# Editing a nanobody against a bacterial response regulatory domain

The target is a bacterial response regulatory domain-containing protein, or possibly one domain of it.

Target sequence: MRRKKVLLVDDSHTVLMLHQMMMVERGYETLIARDGLEALARVEVEAPDLVVLDIHMPHLDGLQTCRALRERESTRHTPIILCSTRMEPASVQAGFDSGCTDYLTKPFAGSELAALLNRYLGSERGTRGD

Starting nanobody, numbered sequentially rather than by an antibody scheme: EVQLVESGGGLVKPGGSLRLSCAASGFTFSRNIMFWFRQAPGKEREFVSAIYVSGSTFYADSVKGRFTISRDNAKNSLYLQMNSLRAEDTAVYYCVTLVFRGDDSDLYWGQGTLVTVSS

Structure prediction before any mutation:
């Protein structure tokens, strides 16, 4: 059984490492990207099953990155969860206008992220071992 | 060694057109996403356009409909056709790519080519 592959996109090394640990512990394979440009380049090489995407990043922010992913056929329907400290309705609406699947307000627990992954990737069977 | 060399900048009147080129070497051009960025005087570098390995394109809202990004993989070249130019398009334009090394990547910028839109 193939593990689901999650692309984690955030300009904070600490946040990336934390989220990677949370996801690996739960049986996901992870890819990382440190900004929107790296995210777009990464999906050209390796197709993720879901993207977790921070909004505030240098060079290409998360809203622009989400729009760019939706304009690429192979990622047009890939679940994208935007992450932000902003919870105002206008900020959340901007996220959905960019084409995201869901919006997760920081800070969040690893269990909250895992619940969203289960929702959009379907039931995650135990995949311990091969 | 990765090298990106832009050319084609210059002085042009508002409403005019200009075509930028970028000669690339030191990496497998056909397997890499390519970008254009620009930096206006006193401003930060901003995204202009991207072209994917597949040939699909993406544009910043400010240039959509006026600029066209393209690539020629046989010539290792990236292009930006700029039409209906405006004063606010005045900037140094940069050719940009990422090259992966396992899980890490390096971001490469060209030297830039100046575009001035003035009466």
């Amino acid at each position: 059984m193939r593990r689901k592959k999650v692309l984690l996109v955030d300009d904070s090394h600490t946040v990336l490492m934390l989220h990677q640990m949370m996801m690996v512990e739960r049986g996901y394979e992870t890819l990382i990207a440190r900004d929107g440009l790296e995210a777009l380049a990464r999906v050209e090489v390796e197709a993720p099953d879901l993207v977790v995407l921070d909004i505030h990043m240098p060079h290409l922010d998360g809203l622009q990155t989400c729009r760019a992913l939706r304009e690429r056929e192979s990622t047009r329907h890939t679940p994208i969860i935007l992450c932000s400290t902003r919870m105002e309705p206008a900020s959340v609406q901007a996220g959905f206008d960019s084409g995201c699947t869901d919006y997760l307000t920081k800070p969040f627990a690893g269990s909250e992220l895992a619940a969203l992954l289960n929702r959009y990737l379907g039931s995650e069977r135990g995949t311990r071992g091969d | 060694e990765v090298q990106l060399v832009e050319s084609g900048g210059g002085l042009v009147k508002p409403g005019g057109s200009l075509r930028l080129s970028c000669a690339a070497s030191g990496f497998t051009f056909s397997r890499n996403i390519m970008f254009w960025f620009r930096q206006a005087p006193g401003k930060e570098r901003e995204f202009v356009s991207a072209i994917y390995v597949s040939g699909s394109t993406f544009y910043a809202d400010s240039v959509k409909g006026r600029f066209t990004i393209s690539r020629d993989n046989a010539k290792n070249s990236l292009y930006l056709q700029m039409n209906s130019l405006r004063a606010e398009d005045t900037a140094v334009y940069y050719c940009v790519t990422l090259v992966f090394r396992g899980d890490d990547s390096d971001l490469y910028w060209g030297q830039g080519t100046l575009v001035t839109v003035s009466s």

Every structure and binding outcome here is a computed prediction, not a measurement.

1. Problem: What does L98V do in the binder's CDR3? Solution: It ranks higher than the starting design and becomes the incumbent. L98 sits against target L37 and E38, whereas the shorter valine meets L37 and A41. Binder F100 also loses touch with target E38. Valine may suit this nonpolar patch, though the contacts alone do not establish why.

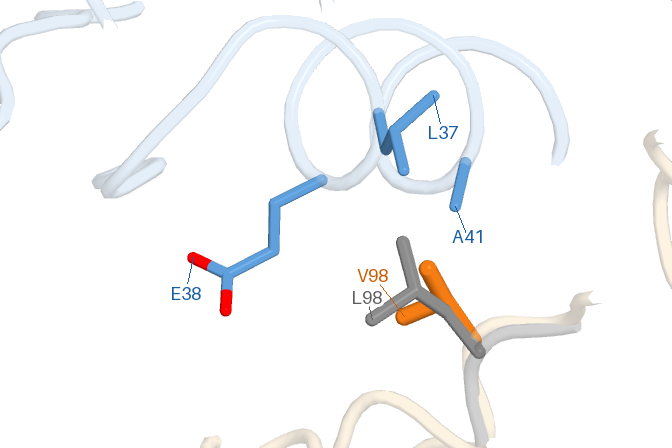
L98V beside target L37, E38 and A41, with the old side chain gray, the new one orange and target residues blue. Dashes in these pictures mark polar contacts in a single prediction; the text follows the consensus of the predictions, so the two can differ.

2. Problem: How does V98Y fare at the same position? Solution: It is predicted to be tolerated, ranking about level, so V98 stays. Tyrosine gives up target A41 but keeps L37, reaches E38 and hydrogen-bonds to D35. Meanwhile, binder L107 loses target L37. The gains and losses may cancel, and a large side chain evidently fits here.

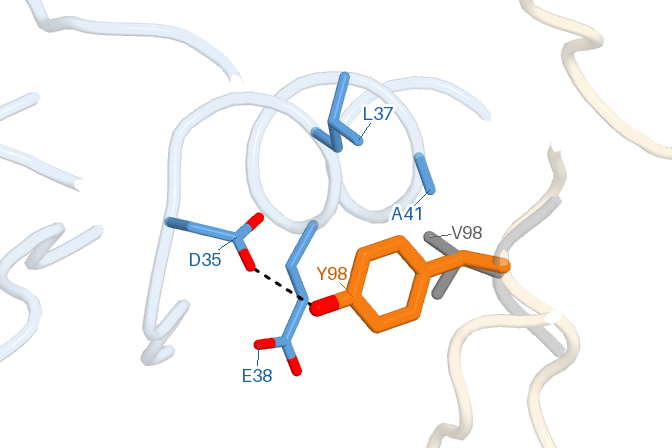
V98Y with target D35, L37, E38 and A41.

3. Problem: What about Y52L/S105R, spanning CDR2 and CDR3? Solution: This variant ranks far worse and is dropped. In the incumbent, Y52 rests against target E44 and R72 and hydrogen-bonds to the backbone of A68, while binder S105 hydrogen-bonds to target E38. The variant has no reliable pose. Losing the ring or crowding the serine's site could be responsible, but the effects cannot be separated.

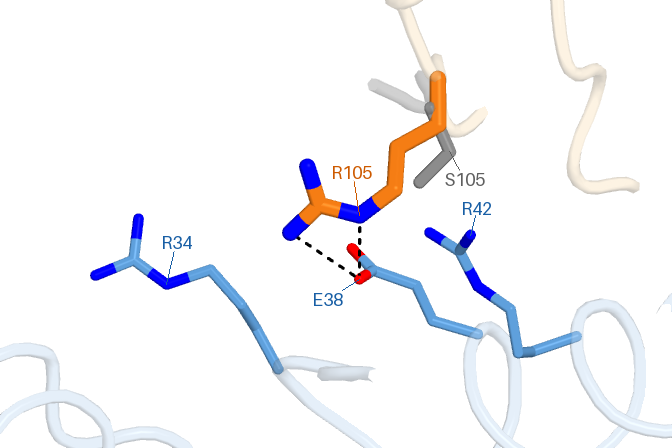
S105R near target R34, E38 and R42.

4. Problem: What happens with Y52Q/F58Q in CDR2? Solution: The pair is predicted to be severely damaging, and the incumbent stands. Binder F58 ordinarily lies against target R67, A68 and E71, next to the patch covered by binder Y52. No convincing complex emerges with the glutamines. Flexible polar chains may replace broad rings poorly, although neither edit is tested alone.

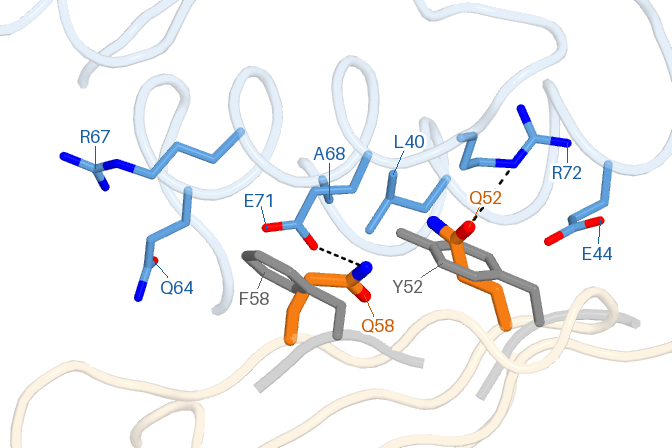
Y52Q/F58Q among target L40, E44, Q64, R67, A68, E71 and R72.

5. Problem: Where does F58H/V98Y rank? Solution: It comes out about even with the incumbent and is not adopted. Histidine retains target R67, A68 and E71 and adds a hydrogen bond to E71, while binder Y98 repeats its earlier contacts. Binder K64 gains a salt bridge to target E71, but binder Y52 loses its hydrogen bond and binder L107 loses target L37. Since V98Y alone is neutral, histidine seems an acceptable ring at position 58.

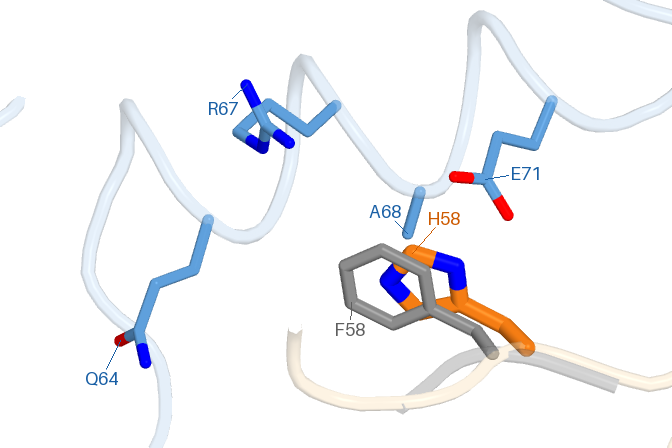
F58H with target Q64, R67, A68 and E71.

6. Problem: What follows from F35M/V98I, in CDR1 and CDR3? Solution: The variant ranks far lower, so neither edit is kept. Binder F35 contacts target L37 and L40, and binder V98 contacts target L37 and A41. Their replacements cannot be placed with confidence. Both remain hydrophobic, which suggests that shape matters around target L37, but either edit could be at fault.

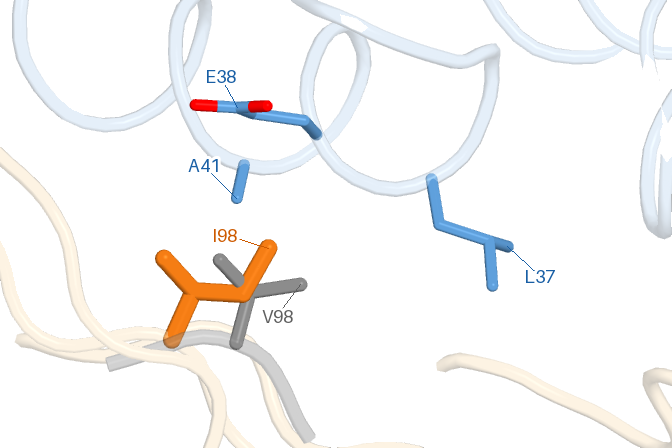
V98I near target L37, E38 and A41.

7. Problem: How does F58R/S105T compare? Solution: It ranks far worse and is set aside. The prediction settles on no dependable arrangement. Arginine puts positive charge where binder F58 meets target R67, and threonine adds a methyl group where binder S105 bonds to target E38. Repulsion and crowding are both plausible, and this pair cannot distinguish them.

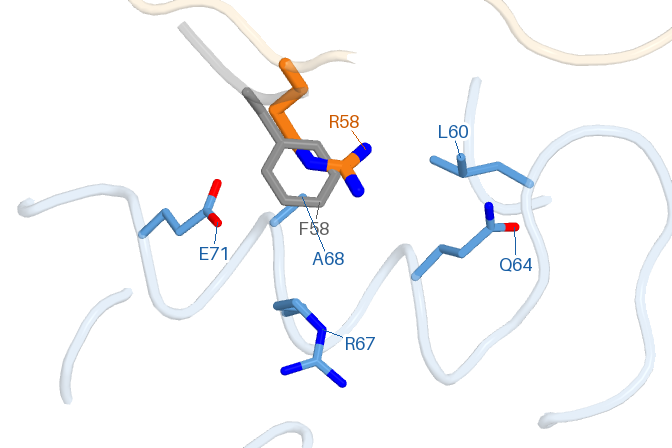
F58R with target L60, Q64, R67, A68 and E71.

8. Problem: What is the effect of F100R in CDR3? Solution: This edit is predicted to be strongly damaging, leaving the incumbent in place. F100 covers target A41, R42 and V45, whereas the arginine variant has no trustworthy pose. A positive side chain probably suits neither the small nonpolar residues nor the neighboring arginine.

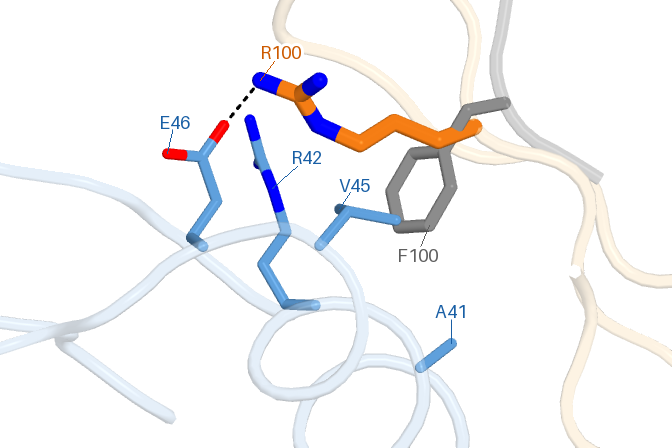
F100R beside target A41, R42, V45 and E46.

9. Problem: How does S105N do on its own? Solution: It ranks lower, and serine stays. The serine hydrogen-bonds to target E38, but with asparagine the binder's placement is uncertain. Asparagine can also donate hydrogen bonds, so serine's small size or geometry may be what counts.

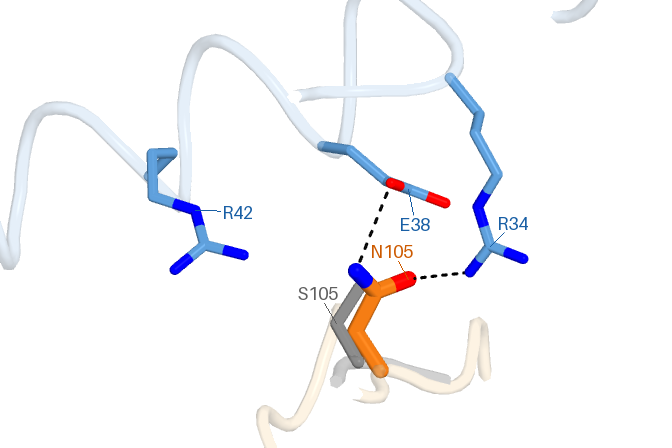
S105N with target R34, E38 and R42.

10. Problem: What comes of Y52Q/F100E? Solution: The variant ranks far lower and is discarded. It removes the rings facing target E44 and R72 on one side and target A41, R42 and V45 on the other, and no credible pose results. Glutamate could in principle pair with target R42, but lost nonpolar packing may outweigh that. Each edit's share is unknown.

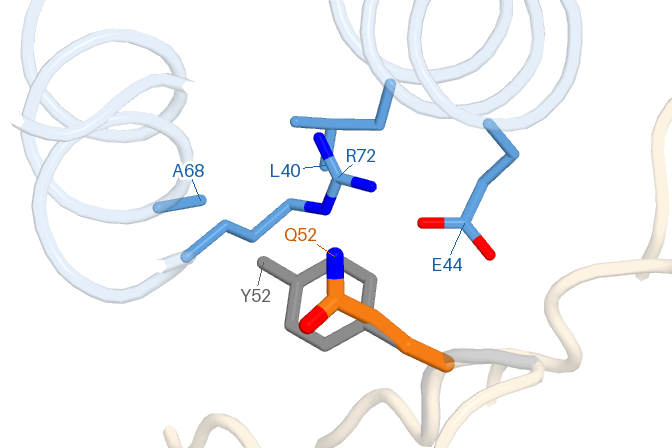
Y52Q, with the variant overlaid on the earlier design's pose, near target L40, E44, A68 and R72.

11. Problem: What does S54Q do in CDR2? Solution: It is predicted to be tolerated, with no real change in rank, and the incumbent holds. Serine and glutamine both only graze target E44, so the longer polar chain apparently finds little to engage.

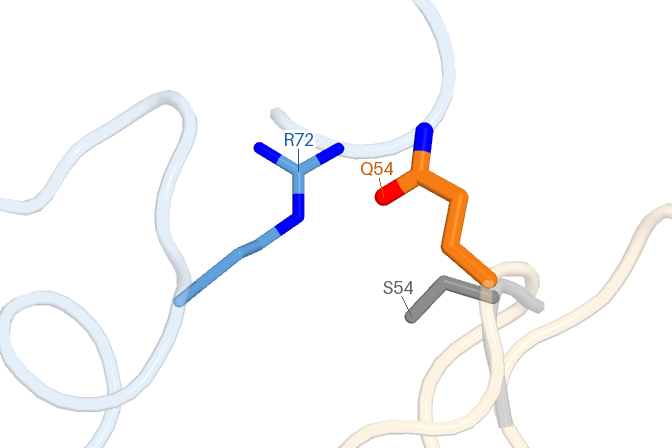
S54Q with target R72.

12. Problem: And S54I at that position? Solution: The ranking is essentially unchanged, so S54 remains. Isoleucine likewise just brushes target E44. With polar and hydrophobic replacements behaving alike, this position appears peripheral.

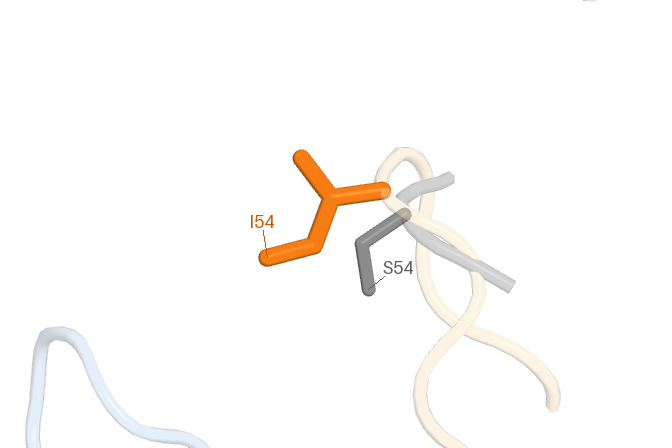
S54I, with no target residue close enough to be drawn.

13. Problem: How does Y52K/L107N fare across CDR2 and CDR3? Solution: The pair is predicted to be highly damaging and is not retained. Lysine replaces the ring lying against target E44 and R72, while asparagine replaces a leucine touching target L37 and H59. The modelled complex is too uncertain to give new contacts. Lost packing at either site could explain the fall.

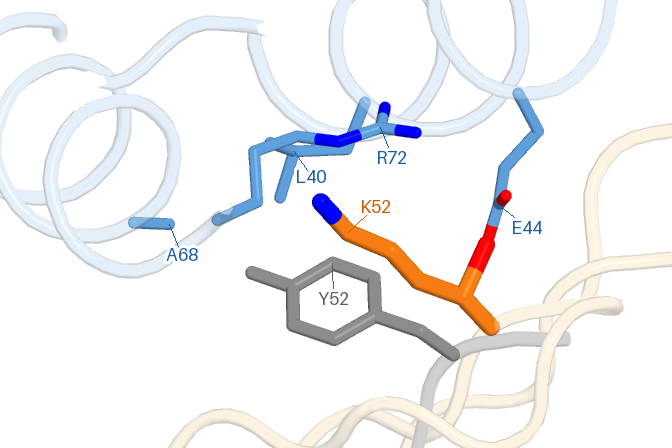
Y52K among target L40, E44, A68 and R72.

14. Problem: What happens with D104E in CDR3? Solution: It ranks about the same, and the incumbent keeps D104. Aspartate forms a salt bridge with target R34, whereas the longer glutamate finds no consistent partner. Binder F100 also loses target V45. The salt bridge therefore looks dispensable.

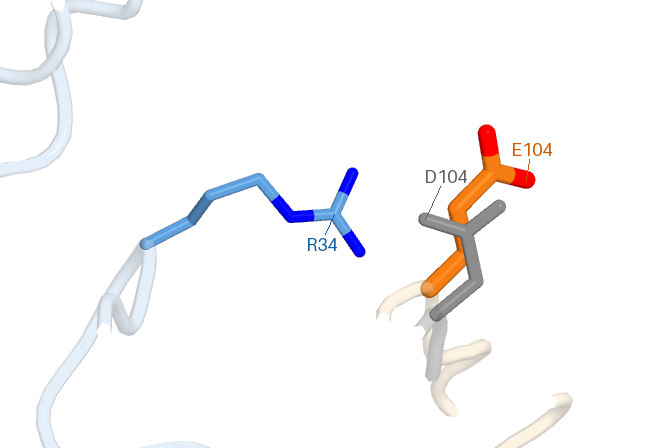
D104E with target R34.

15. Problem: Where does F100I rank? Solution: It ranks far higher and becomes the incumbent, carrying L98V with it. Isoleucine touches target A41, R42 and V45, just as phenylalanine does. The backbone of binder G102 gains a hydrogen bond to target R42, while binder V53 loses its backbone bond to target E44 and binder L107 loses target L37. Unlike arginine, the compact replacement keeps this site nonpolar, and it may let CDR3 settle better around target R42.

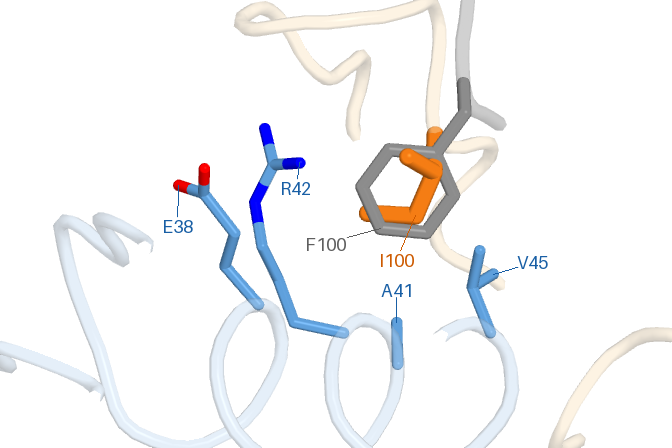
F100I beside target E38, A41, R42 and V45.

16. Problem: What is the effect of I33V/Y52F, in CDR1 and CDR2? Solution: The pair is predicted to be advantageous and joins the incumbent. Binder position 33 keeps target A41 and trades L40 for E44. Without the hydroxyl, binder F52 loses the hydrogen bond to target A68, yet it still lies against E44, A68 and R72 and adds L40. Binder V53 regains its backbone bond to target E44. The trimmed side chains may fit better together, but neither can take sole credit.

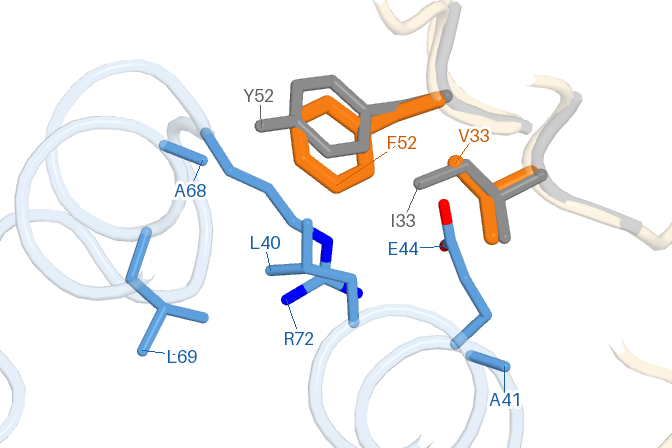
I33V/Y52F with target L40, A41, E44, A68, L69 and R72.

The best design overall carries I33V/Y52F/L98V/F100I and ranks far higher than the start, with a confidently predicted interface.

Final sequence: EVQLVESGGGLVKPGGSLRLSCAASGFTFSRNVMFWFRQAPGKEREFVSAIFVSGSTFYADSVKGRFTISRDNAKNSLYLQMNSLRAEDTAVYYCVTVVIRGDDSDLYWGQGTLVTVSS

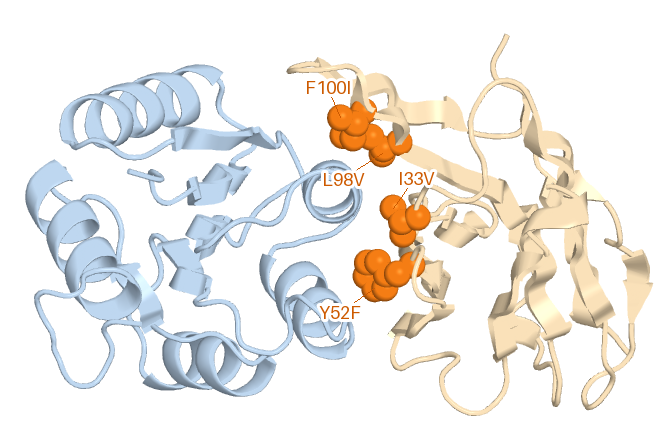
The whole final complex, with the target pale blue, the binder pale orange and side chains that differ from the start as orange spheres.

The predictions favor compact hydrophobic side chains against the target helix running from L37 to V45. Isoleucine at binder position 100 gives the clearest gain, and valine improves on leucine at 98, although tyrosine is also tolerated there. Against the target's A68 region, they favor rings at binder positions 52 and 58: F52 paired with V33, and phenylalanine or apparently histidine at 58. Binder F35, F37, F47 and L107 supply further nonpolar packing around target L37, L40, H59 and L60, though none is tested alone.

The favored polar contacts are a small serine at binder position 105 facing target E38, and binder backbone hydrogen bonds to target R42 and E44. Binder positions 54 and 104 accept the edits tried without benefit. The predictions argue against arginine at 100 and asparagine at 105. They also caution against removing the rings at 35, 52 or 58, though that evidence comes only from paired edits.